The patch of bacterial SsrA-binding protein covered by this antibody Fv centers on strands that display aromatic and aliphatic side chains. Around them, loops offer exposed backbone and polar groups, while a helix adds more hydrophobic surface.

Target sequence: MNVYAENKKALHEFEVQETLEAGIELLGIEVKSVRSHKISLVGSYIFPRHGEVWLVGATIAPYQPNNTPKDYEQTRERKILLRKQEIQYLIGKFSTKGLTLLPLRVYNKNNRIKLLIAVARKFKKHDKRERMKERETHRTVERTLKEI

Starting Fv: VH: DVQLQESGPSLVKPSQTLSLTCSVTGDSLSGGFWSWIRKFPGNRLEYMGYVLSNGVTKYNPSLKSRISITRDTSKNQYYLDLNSVTTEDTATYYCANNINGYWGQGTLVTVSA VL: DIVLTQSPATLSVTPGNSVSLSCRASQSIYISLHWYQQKSHESPRLLIKYASTRESGIPSRFRGRGRGTRFRLSINSVETEDFGMYFCQQQDNSLSTFGGGTKLEIK

Co-folded model of the target and the binder:
């Protein structure tokens, strides 16, 4: 599995409860950028709009800046590609108290760019303090990333 | 408890830059849209823009050439700069993470010669 | 830009009676509509998010409903503390907008 980006910082703050695999609606010029690891998921989120779900705050830098349209927005919102039943499921989760939807990983699967989405809950202040031995937290995040 | 508090000048002269600070306590700058919203005389609310914890911003097109929203995660603060103000920018300015129900108390800024 | 039209602009009611406030969007926003209350000299208070989900600590007499372009906020048995301004906000487009407000006042 070729991984183009991971959102390790999110795992310091959020406990993953479940994951879904999705597609991302990319511009043609963005595909090369993503495959060249020019995508960052840090600080991005998933939000509902128009009965769809969207990746907000992710950055895709131009592969060749001089050959990129001047009006290209690196931080544009991007539609997440899911089956209708999965969209309805996630929309229900946006209303649930204490849940946050966020991207974890962008990777190659069968020559297609895929996005791993998490339904996650922010760690409580007490739990976060007990996990904040930095070395142990780092190992826990790395172990979680291997299992998902 | 998360609390937001605006700080900055209450009086600004036309053509100057309006600069405000939002101080956030009780949690880090994470999750959601860290926003500036203003209320004009006559009770009209305008969403000015937001910054995310990673520094990504989005601005109201009507303000795009004049507005800058930034953050400093080490100070747990975010900021509004509104350039070239006129008397029409007189309003109560709020910082907010409004979907999570967090609003500052608001600060009245008057633009007057 | 998505325009939110609130009606009526002012609603006079005797405490104990029920009211319904309207918010109409210029295009479909699915369920991405939030309701706020603002009393004099106070900050806005989030009541309802995503059309129908009450925020924590909001009394059950407040109910939101709607989807697409038509949304309503109902207040059953209005109490004296409920008087003030009510705003709807959309967060469906990349940048949010607010309605013009409804003033709820004592009859």
């Amino acid at each position: 599995m070729n991984v183009y980006a991971e959102n390790k910082k999110a795992l310091h703050e959020f406990e993953v409860q479940e994951t879904l695999e999705a597609g991302i609606e990319l511009l043609g010029i963005e595909v090369k950028s993503v495959r060249s690891h020019k995508i960052s998921l840090v600080g991005s989120y998933i939000f509902p709009r128009h009965g769809e779900v969207w990746l907000v705050g992710a950055t895709i830098a131009p592969y060749q800046p001089n050959n990129t349209p001047k009006d290209y927005e690196q931080t544009r919102e991007r539609k997440i590609l899911l089956r209708k039943q999965e969209i309805q499921y996630l929309i229900g989760k946006f209303s649930t108290k204490g849940l946050t939807l966020l991207p974890l990983r962008v990777y190659n699967k069968n020559n297609r760019i895929k996005l791993l989405i998490a339904v996650a809950r922010k760690f409580k202040k007490h739990d976060k303090r007990e996990r904040m031995k930095e070395r142990e937290t780092h190992r826990t995040v790395e172990r979680t990333l291997k299992e998902i | 408890d998360v609390q937001l508090q605006e700080s900055g000048p209450s009086l600004v002269k036309p053509s100057q830059t309006l600069s405000l600070t939002c101080s956030v306590t009780g949690d880090s700058l994470s999750g959601g849209f860290w926003s500036w919203i203003r209320k004009f005389p006559g009770n009209r609310l305008e969403y000015m823009g937001y910054v995310l914890s990673n520094g990504v911003t989005k601005y109201n097109p009507s303000l795009k050439s004049r507005i800058s929203i930034t953050r400093d995660t080490s100070k747990n603060q975010y900021y509004l700069d509104l350039n070239s103000v006129t008397t029409e920018d007189t309003a109560t300015y709020y910082c907010a993470n409004n979907i999570n129900g967090y609003w500052g108390q608001g600060t009245l800024v008057t633009v007057s010669a | 830009d998505i325009v939110l039209t609130q009606s009526p602009a002012t609603l006079s009611v005797t405490p104990g009676n029920s009211v319904s406030l309207s918010c109409r969007a210029s295009q479909s926003i699915y369920i991405s509509l939030h309701w706020y209350q603002q009393k004099s000299h106070e900050s806005p208070r989030l009541l309802i998010k995503y059309a129908s989900t009450r925020e924590s600590g909001i009394p059950s007499r407040f109910r939101g409903r709607g989807r697409g372009t038509r949304f309503r906020l109902s207040i059953n048995s209005v109490e004296t503390e409920d008087f003030g301004m009510y705003f709807c906000q959309q967060q469906d487009n990349s940048l949010s907008t607010f309605g013009g407000g409804t003033k709820l006042e004592i009859k």

Binder residues carry HC or LC for the heavy or light chain, and unprefixed residues belong to the target. Numbering is sequential along each chain. Every structure and outcome here is a computed prediction, with no measured affinity behind it. Each mutant is compared with the template, the best design up to that point.

## HC N54Q

HC N54, in CDR-H2, rests against G43 and hydrogen-bonds to the backbone of V42 and G57. Lengthening it to glutamine is predicted to impair binding severely. The mutant cannot be placed reliably on the target, so its contacts are unknown. Backbone partners have little freedom to move, and one extra methylene may carry the amide past them.

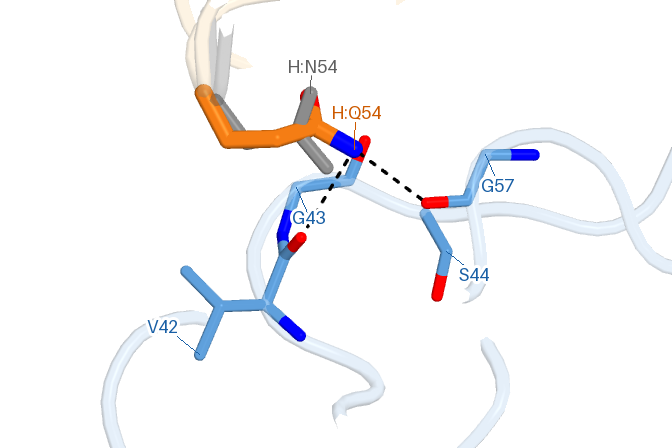
HC N54Q beside target V42, G43, S44 and G57, with the old side chain gray, the new one orange and target residues blue. Here and below, any dashes link polar atoms that lie close in one sampled model; a bond that most other predictions lack is treated as absent in the text.

## LC L95S

LC L95 sits in CDR-L3 without any consistent target contact. Serine here ranks better and enters the template. It makes no steady contact either, but LC Y50 gains a hydrogen bond to the P48 backbone and LC Q91 engages F47 and H50, while LC S28 lets go of H50 and LC Y30 of I91. The benefit looks indirect, perhaps because a smaller residue lets the light-chain loops settle differently.

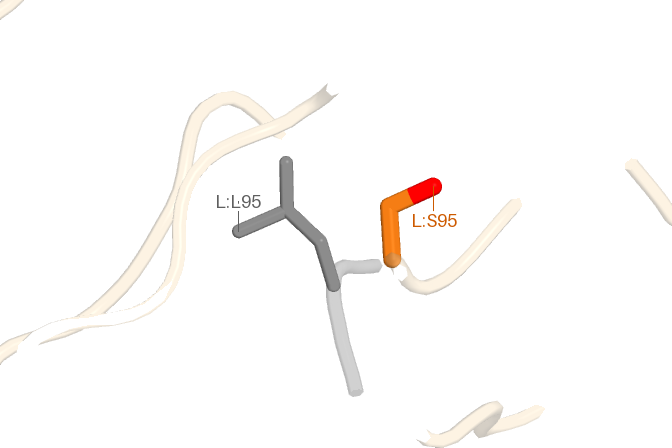
LC L95S, with no target residue near enough to draw.

## HC V56I

HC V56 in CDR-H2 lies against G57 and T75. Adding a carbon to make isoleucine is a predicted loss, so valine stays. Both contacts survive, but HC Y50 loses its hydrogen bond to E77, which LC N93 now touches. The extra bulk may nudge a loop that already fits closely.

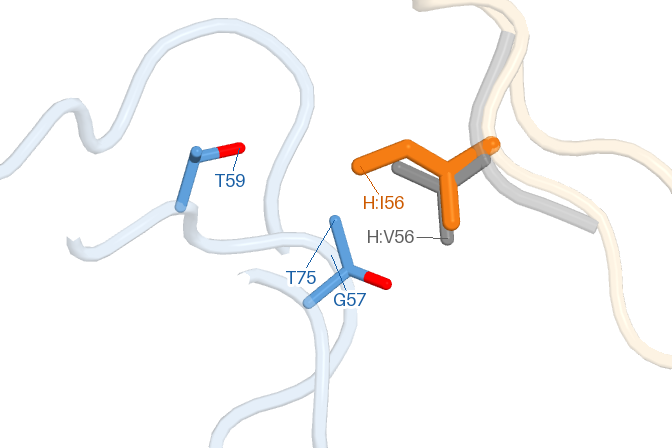
HC V56I near target G57, T59 and T75.

## HC N54S/LC Y50I

HC N54 bonds to the backbone of V42, G43 and G57. LC Y50, in CDR-L2, bonds to the P48 backbone and lays its ring on P48, I91 and F94. With serine and isoleucine in their places, the mutant is far inferior by the score and is dropped.

HC S54 retains only packing against G43, and LC I50 merely grazes the helix. Serine is probably too short, and isoleucine has neither a broad ring nor a hydroxyl, though the damage cannot be divided between them.

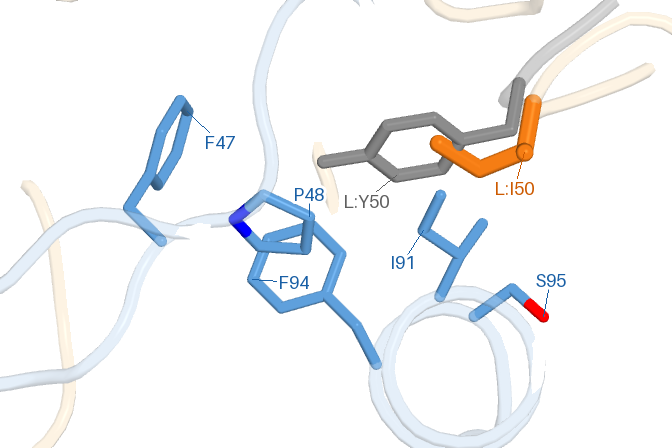
LC Y50I among target F47, P48, I91, F94 and S95.

## HC I99M/LC N93L

HC I99 in CDR-H3 contacts F94, while LC N93 in CDR-L3 only brushes R49 and E77. The pair of mutations is predicted to improve binding, and both are carried forward. HC M99 still meets F94, and LC L93 now packs against F47 and V56. Covering these hydrophobic residues with leucine is a plausible source of the gain, although this mutant alone cannot separate the two changes.

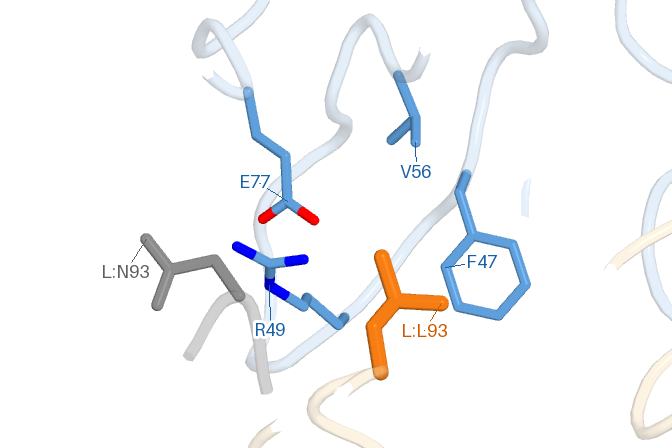
LC N93L with target F47, R49, V56 and E77, the old binder laid onto the new pose.

## LC T53V/L93I

LC T53 in CDR-L2 leans on S95, and LC L93 covers F47 and V56. These swaps, which roughly preserve size, are expected to hurt, and neither is kept. LC V53 hardly reaches S95. LC I93 holds both hydrophobic partners and adds E77, but the heavy chain loses contacts with Y45 and E77. Either the missing hydroxyl or isoleucine's branch near the backbone could be responsible.

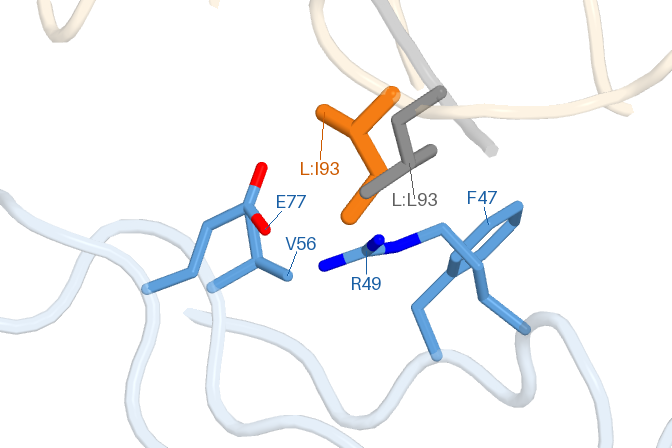
LC L93I against target F47, R49, V56 and E77.

## LC L93N

This reversion replaces the leucine on F47 and V56 with the original asparagine, leaving HC M99 in place. It ranks worse, so leucine remains. LC N93 hydrogen-bonds to R49 and touches W54 but gives up the hydrophobic pair. As a single change, it shows that leucine contributes in its own right, probably because burying that surface is worth more than the new polar contact.

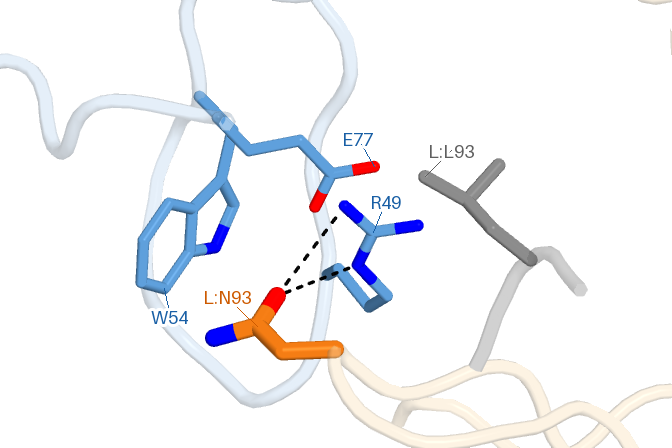
LC L93N with target R49, W54 and E77, the old binder laid onto the new pose.

## HC G31S/T57A

HC G31 in CDR-H1 skims Y45, and HC T57 in CDR-H2 has no lasting target contact. The double mutant is superior by the score and becomes the template. HC S31 hydrogen-bonds to K122, while HC A57 stays out of contact. Nearby, HC F33 gains packing with Y45 and HC K58 with T75. A hydroxyl suits the lysine, but alanine could also help by repositioning its neighbors.

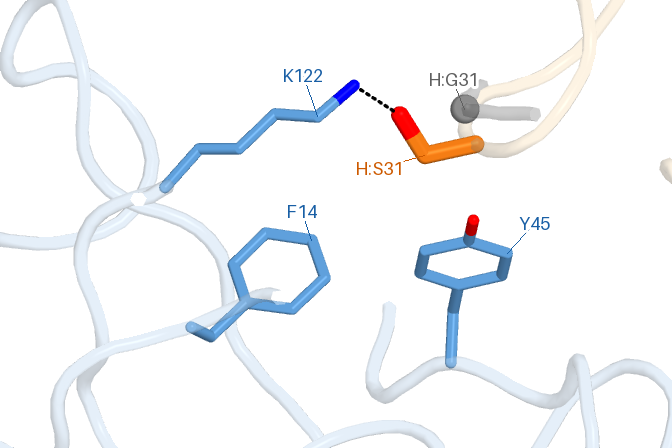
HC G31S near target F14, Y45 and K122.

## LC D92K

LC D92 in CDR-L3 forms a salt bridge with R49 and rests on H50. Reversing its charge brings a large predicted loss, and the template stands. Lysine still lies against both residues, but the salt bridge is gone, as is the bond from HC S31 to K122. The likely problem is that attraction to the arginine has become repulsion.

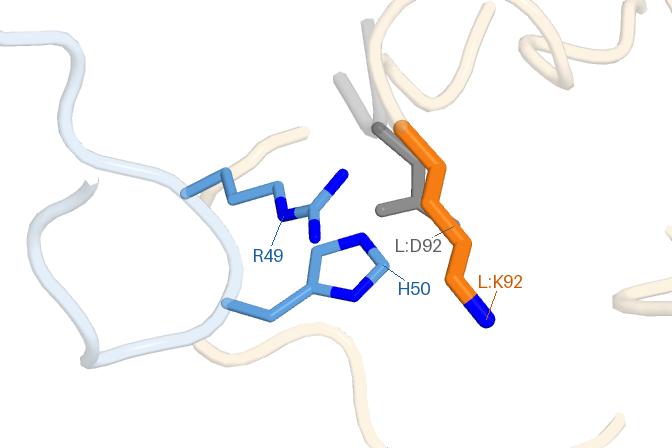
LC D92K facing target R49 and H50.

## HC L52A/LC I29V

HC L52 in CDR-H2 covers Y45 and V56, and LC I29 in CDR-L1 touches H50. Trimming both is expected to hurt badly, so neither change is adopted. LC V29 still reaches H50, whereas HC A52 falls out of contact and HC N54 loses its bond to G43. That pattern suggests the missing leucine is the larger cost, without proving it.

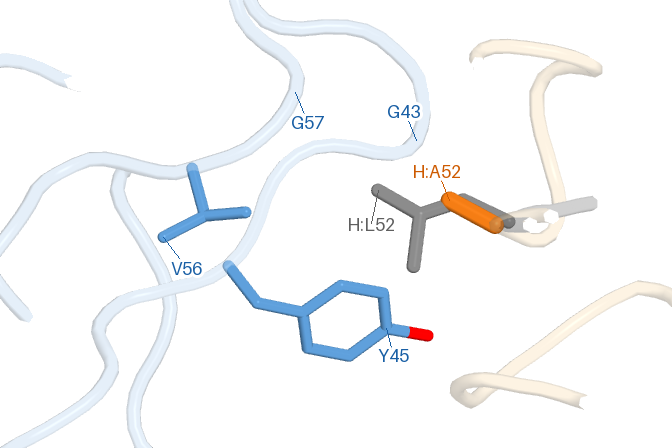
HC L52A beside target G43, Y45, V56 and G57.

## HC Y50D

HC Y50 in CDR-H2 hydrogen-bonds to E77. With aspartate there, the design ranks far worse and tyrosine is retained. HC D50 finds no steady partner, HC F33 parts from Y45, and HC K58 loses contacts with T75. A short acid cannot replace tyrosine as a hydrogen-bond donor, and its charge is probably unwelcome near a glutamate.

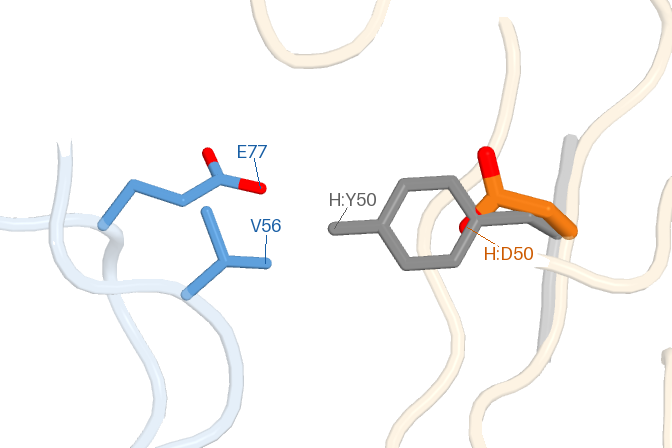
HC Y50D near target V56 and E77.

## HC S31G/M99F

HC S31 bonds to K122, and HC M99 packs against F47 and F94. Substituting glycine and phenylalanine leaves predicted binding about the same, and the template is unchanged. HC G31 bonds to Y45 through its backbone, HC S28 and HC S30 pick up K122, and HC F99 keeps only F94. Neighbors may be covering for the lost serine, or the two mutations may offset each other.

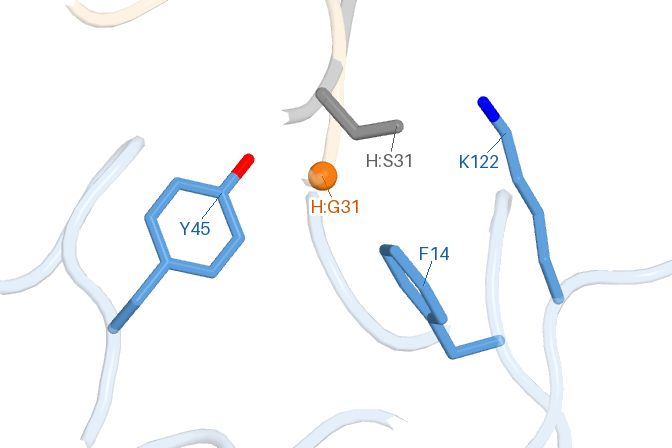
HC S31G with target F14, Y45 and K122.

## LC S56T/D92E

LC S56 in CDR-L2 just reaches K97, while LC D92 pairs with R49 and touches H50. These conservative changes are predicted to impair binding and are set aside. LC T56 remains marginal. LC E92 keeps the salt bridge and even adds a hydrogen bond to H50, though HC S31 loses K122. The contacts do not clearly explain the loss.

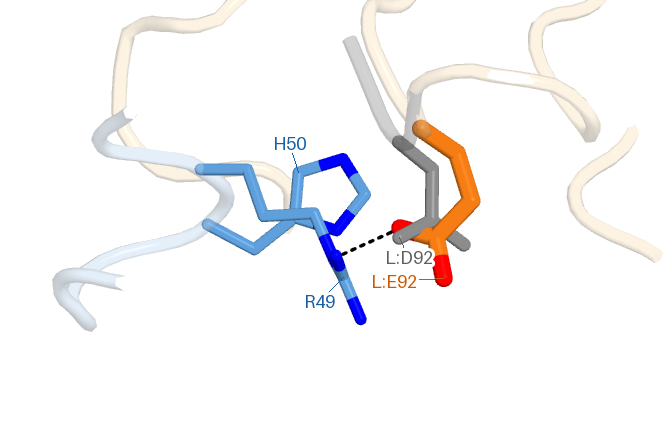
LC D92E alongside target R49 and H50.

## HC F33Y/LC I29H

HC F33 in CDR-H1 nestles among Y45, F47 and V56, and LC I29 lies against H50. Making both more polar is inferior by the score, so the template holds. LC H29 maintains its contact, but HC Y33 only grazes its partners, and hydrogen bonds to E77 and the G43 backbone disappear. The hydrophobic cluster may have no room for a hydroxyl, although the histidine could contribute too.

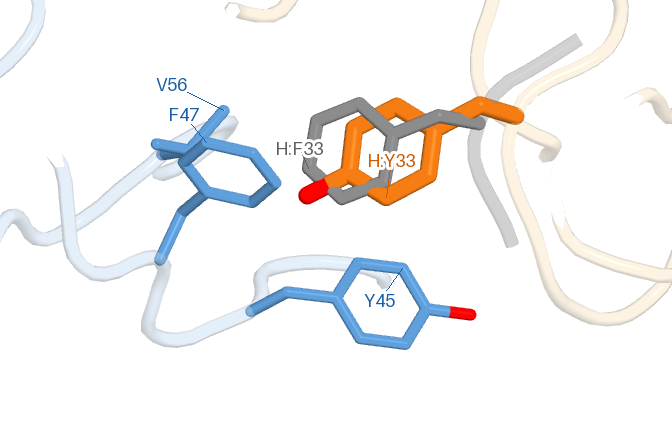
HC F33Y among target Y45, F47 and V56.

## HC S30K/LC S56P

Both serines sit at the rim, HC S30 lightly touching E13, Y45 and K122, and LC S56 brushing K97. The mutant ranks level with the template and is not carried forward. HC K30 makes only glancing contact with E13 and Y45, with no salt bridge, while LC P56 packs against K97. Such loosely engaged positions may simply tolerate variety.

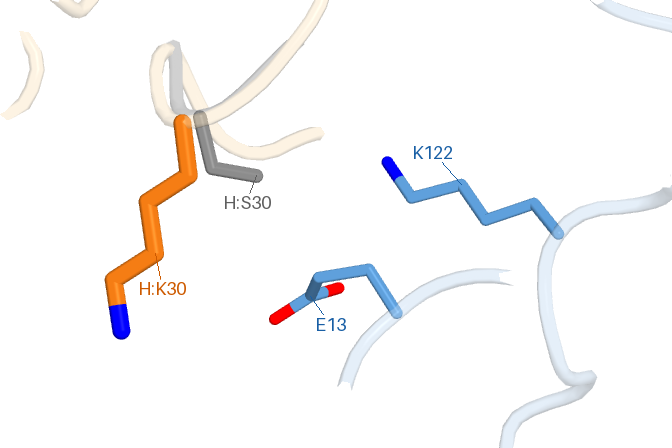
HC S30K near target E13 and K122.

## HC V56L/LC L93I

HC V56 contacts G57 and T75, and LC L93 contacts F47, R49 and the target's V56. Reshaping the two is a predicted loss, and both mutations are discarded. HC L56 gives up G57. LC I93 extends its contacts to W54 and E77, but HC F33 slips off the target's V56. Either change might disturb the neighboring fit, and touching more residues need not mean packing better.

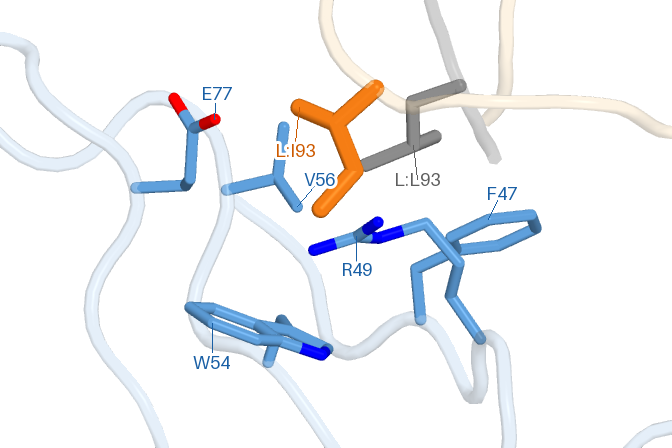
LC L93I with target F47, R49, W54, V56 and E77.

## What the predictions favor

The best design carries HC G31S/T57A/I99M and LC N93L/L95S. It ranks far better than the starting Fv, and its interface is modelled with confidence.

Final Fv: VH: DVQLQESGPSLVKPSQTLSLTCSVTGDSLSSGFWSWIRKFPGNRLEYMGYVLSNGVAKYNPSLKSRISITRDTSKNQYYLDLNSVTTEDTATYYCANNMNGYWGQGTLVTVSA VL: DIVLTQSPATLSVTPGNSVSLSCRASQSIYISLHWYQQKSHESPRLLIKYASTRESGIPSRFRGRGRGTRFRLSINSVETEDFGMYFCQQQDLSSSTFGGGTKLEIK

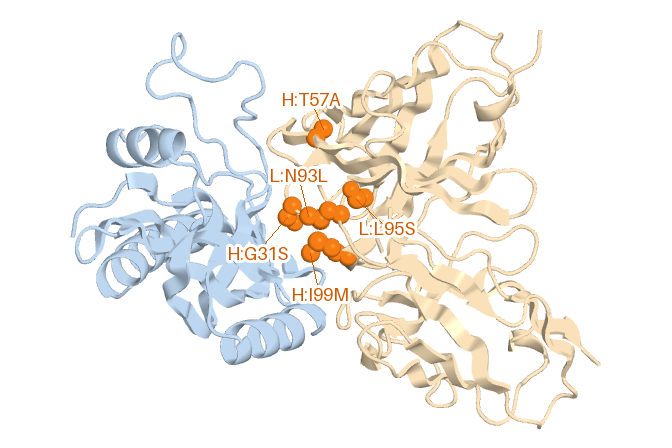
The final complex, with the target pale blue, the binder pale orange and side chains that differ from the start as orange spheres.

The predictions favor a closely fitted hydrophobic center, with HC F33, HC L52 and LC L93 covering the target's Y45, F47 and V56. Leucine at LC 93 has the most direct support. Toward the helix, LC Y50 supplies a ring for I91 and F94 along with a bond to the P48 backbone, and a hydrophobic side chain at HC 99 meets F94.

Around that center, the preferred polar partners are specific: asparagine at HC 54 for the backbone of V42, G43 and G57, tyrosine at HC 50 for E77, and aspartate at LC 92 for R49. Serine beats leaving leucine at LC 95 even without steady contact. The rim appears more forgiving, with several CDR-H1 residues able to engage K122.

The clearest things to avoid are a positive charge facing R49, an acid at HC 50, a longer amide at HC 54 and extra bulk at HC 56. Paired mutations also caution against shrinking HC L52, adding a hydroxyl to HC F33, removing the ring of LC Y50 or putting isoleucine at LC 93. On this surface, predicted binding depends on a side chain's length and shape as well as its chemistry.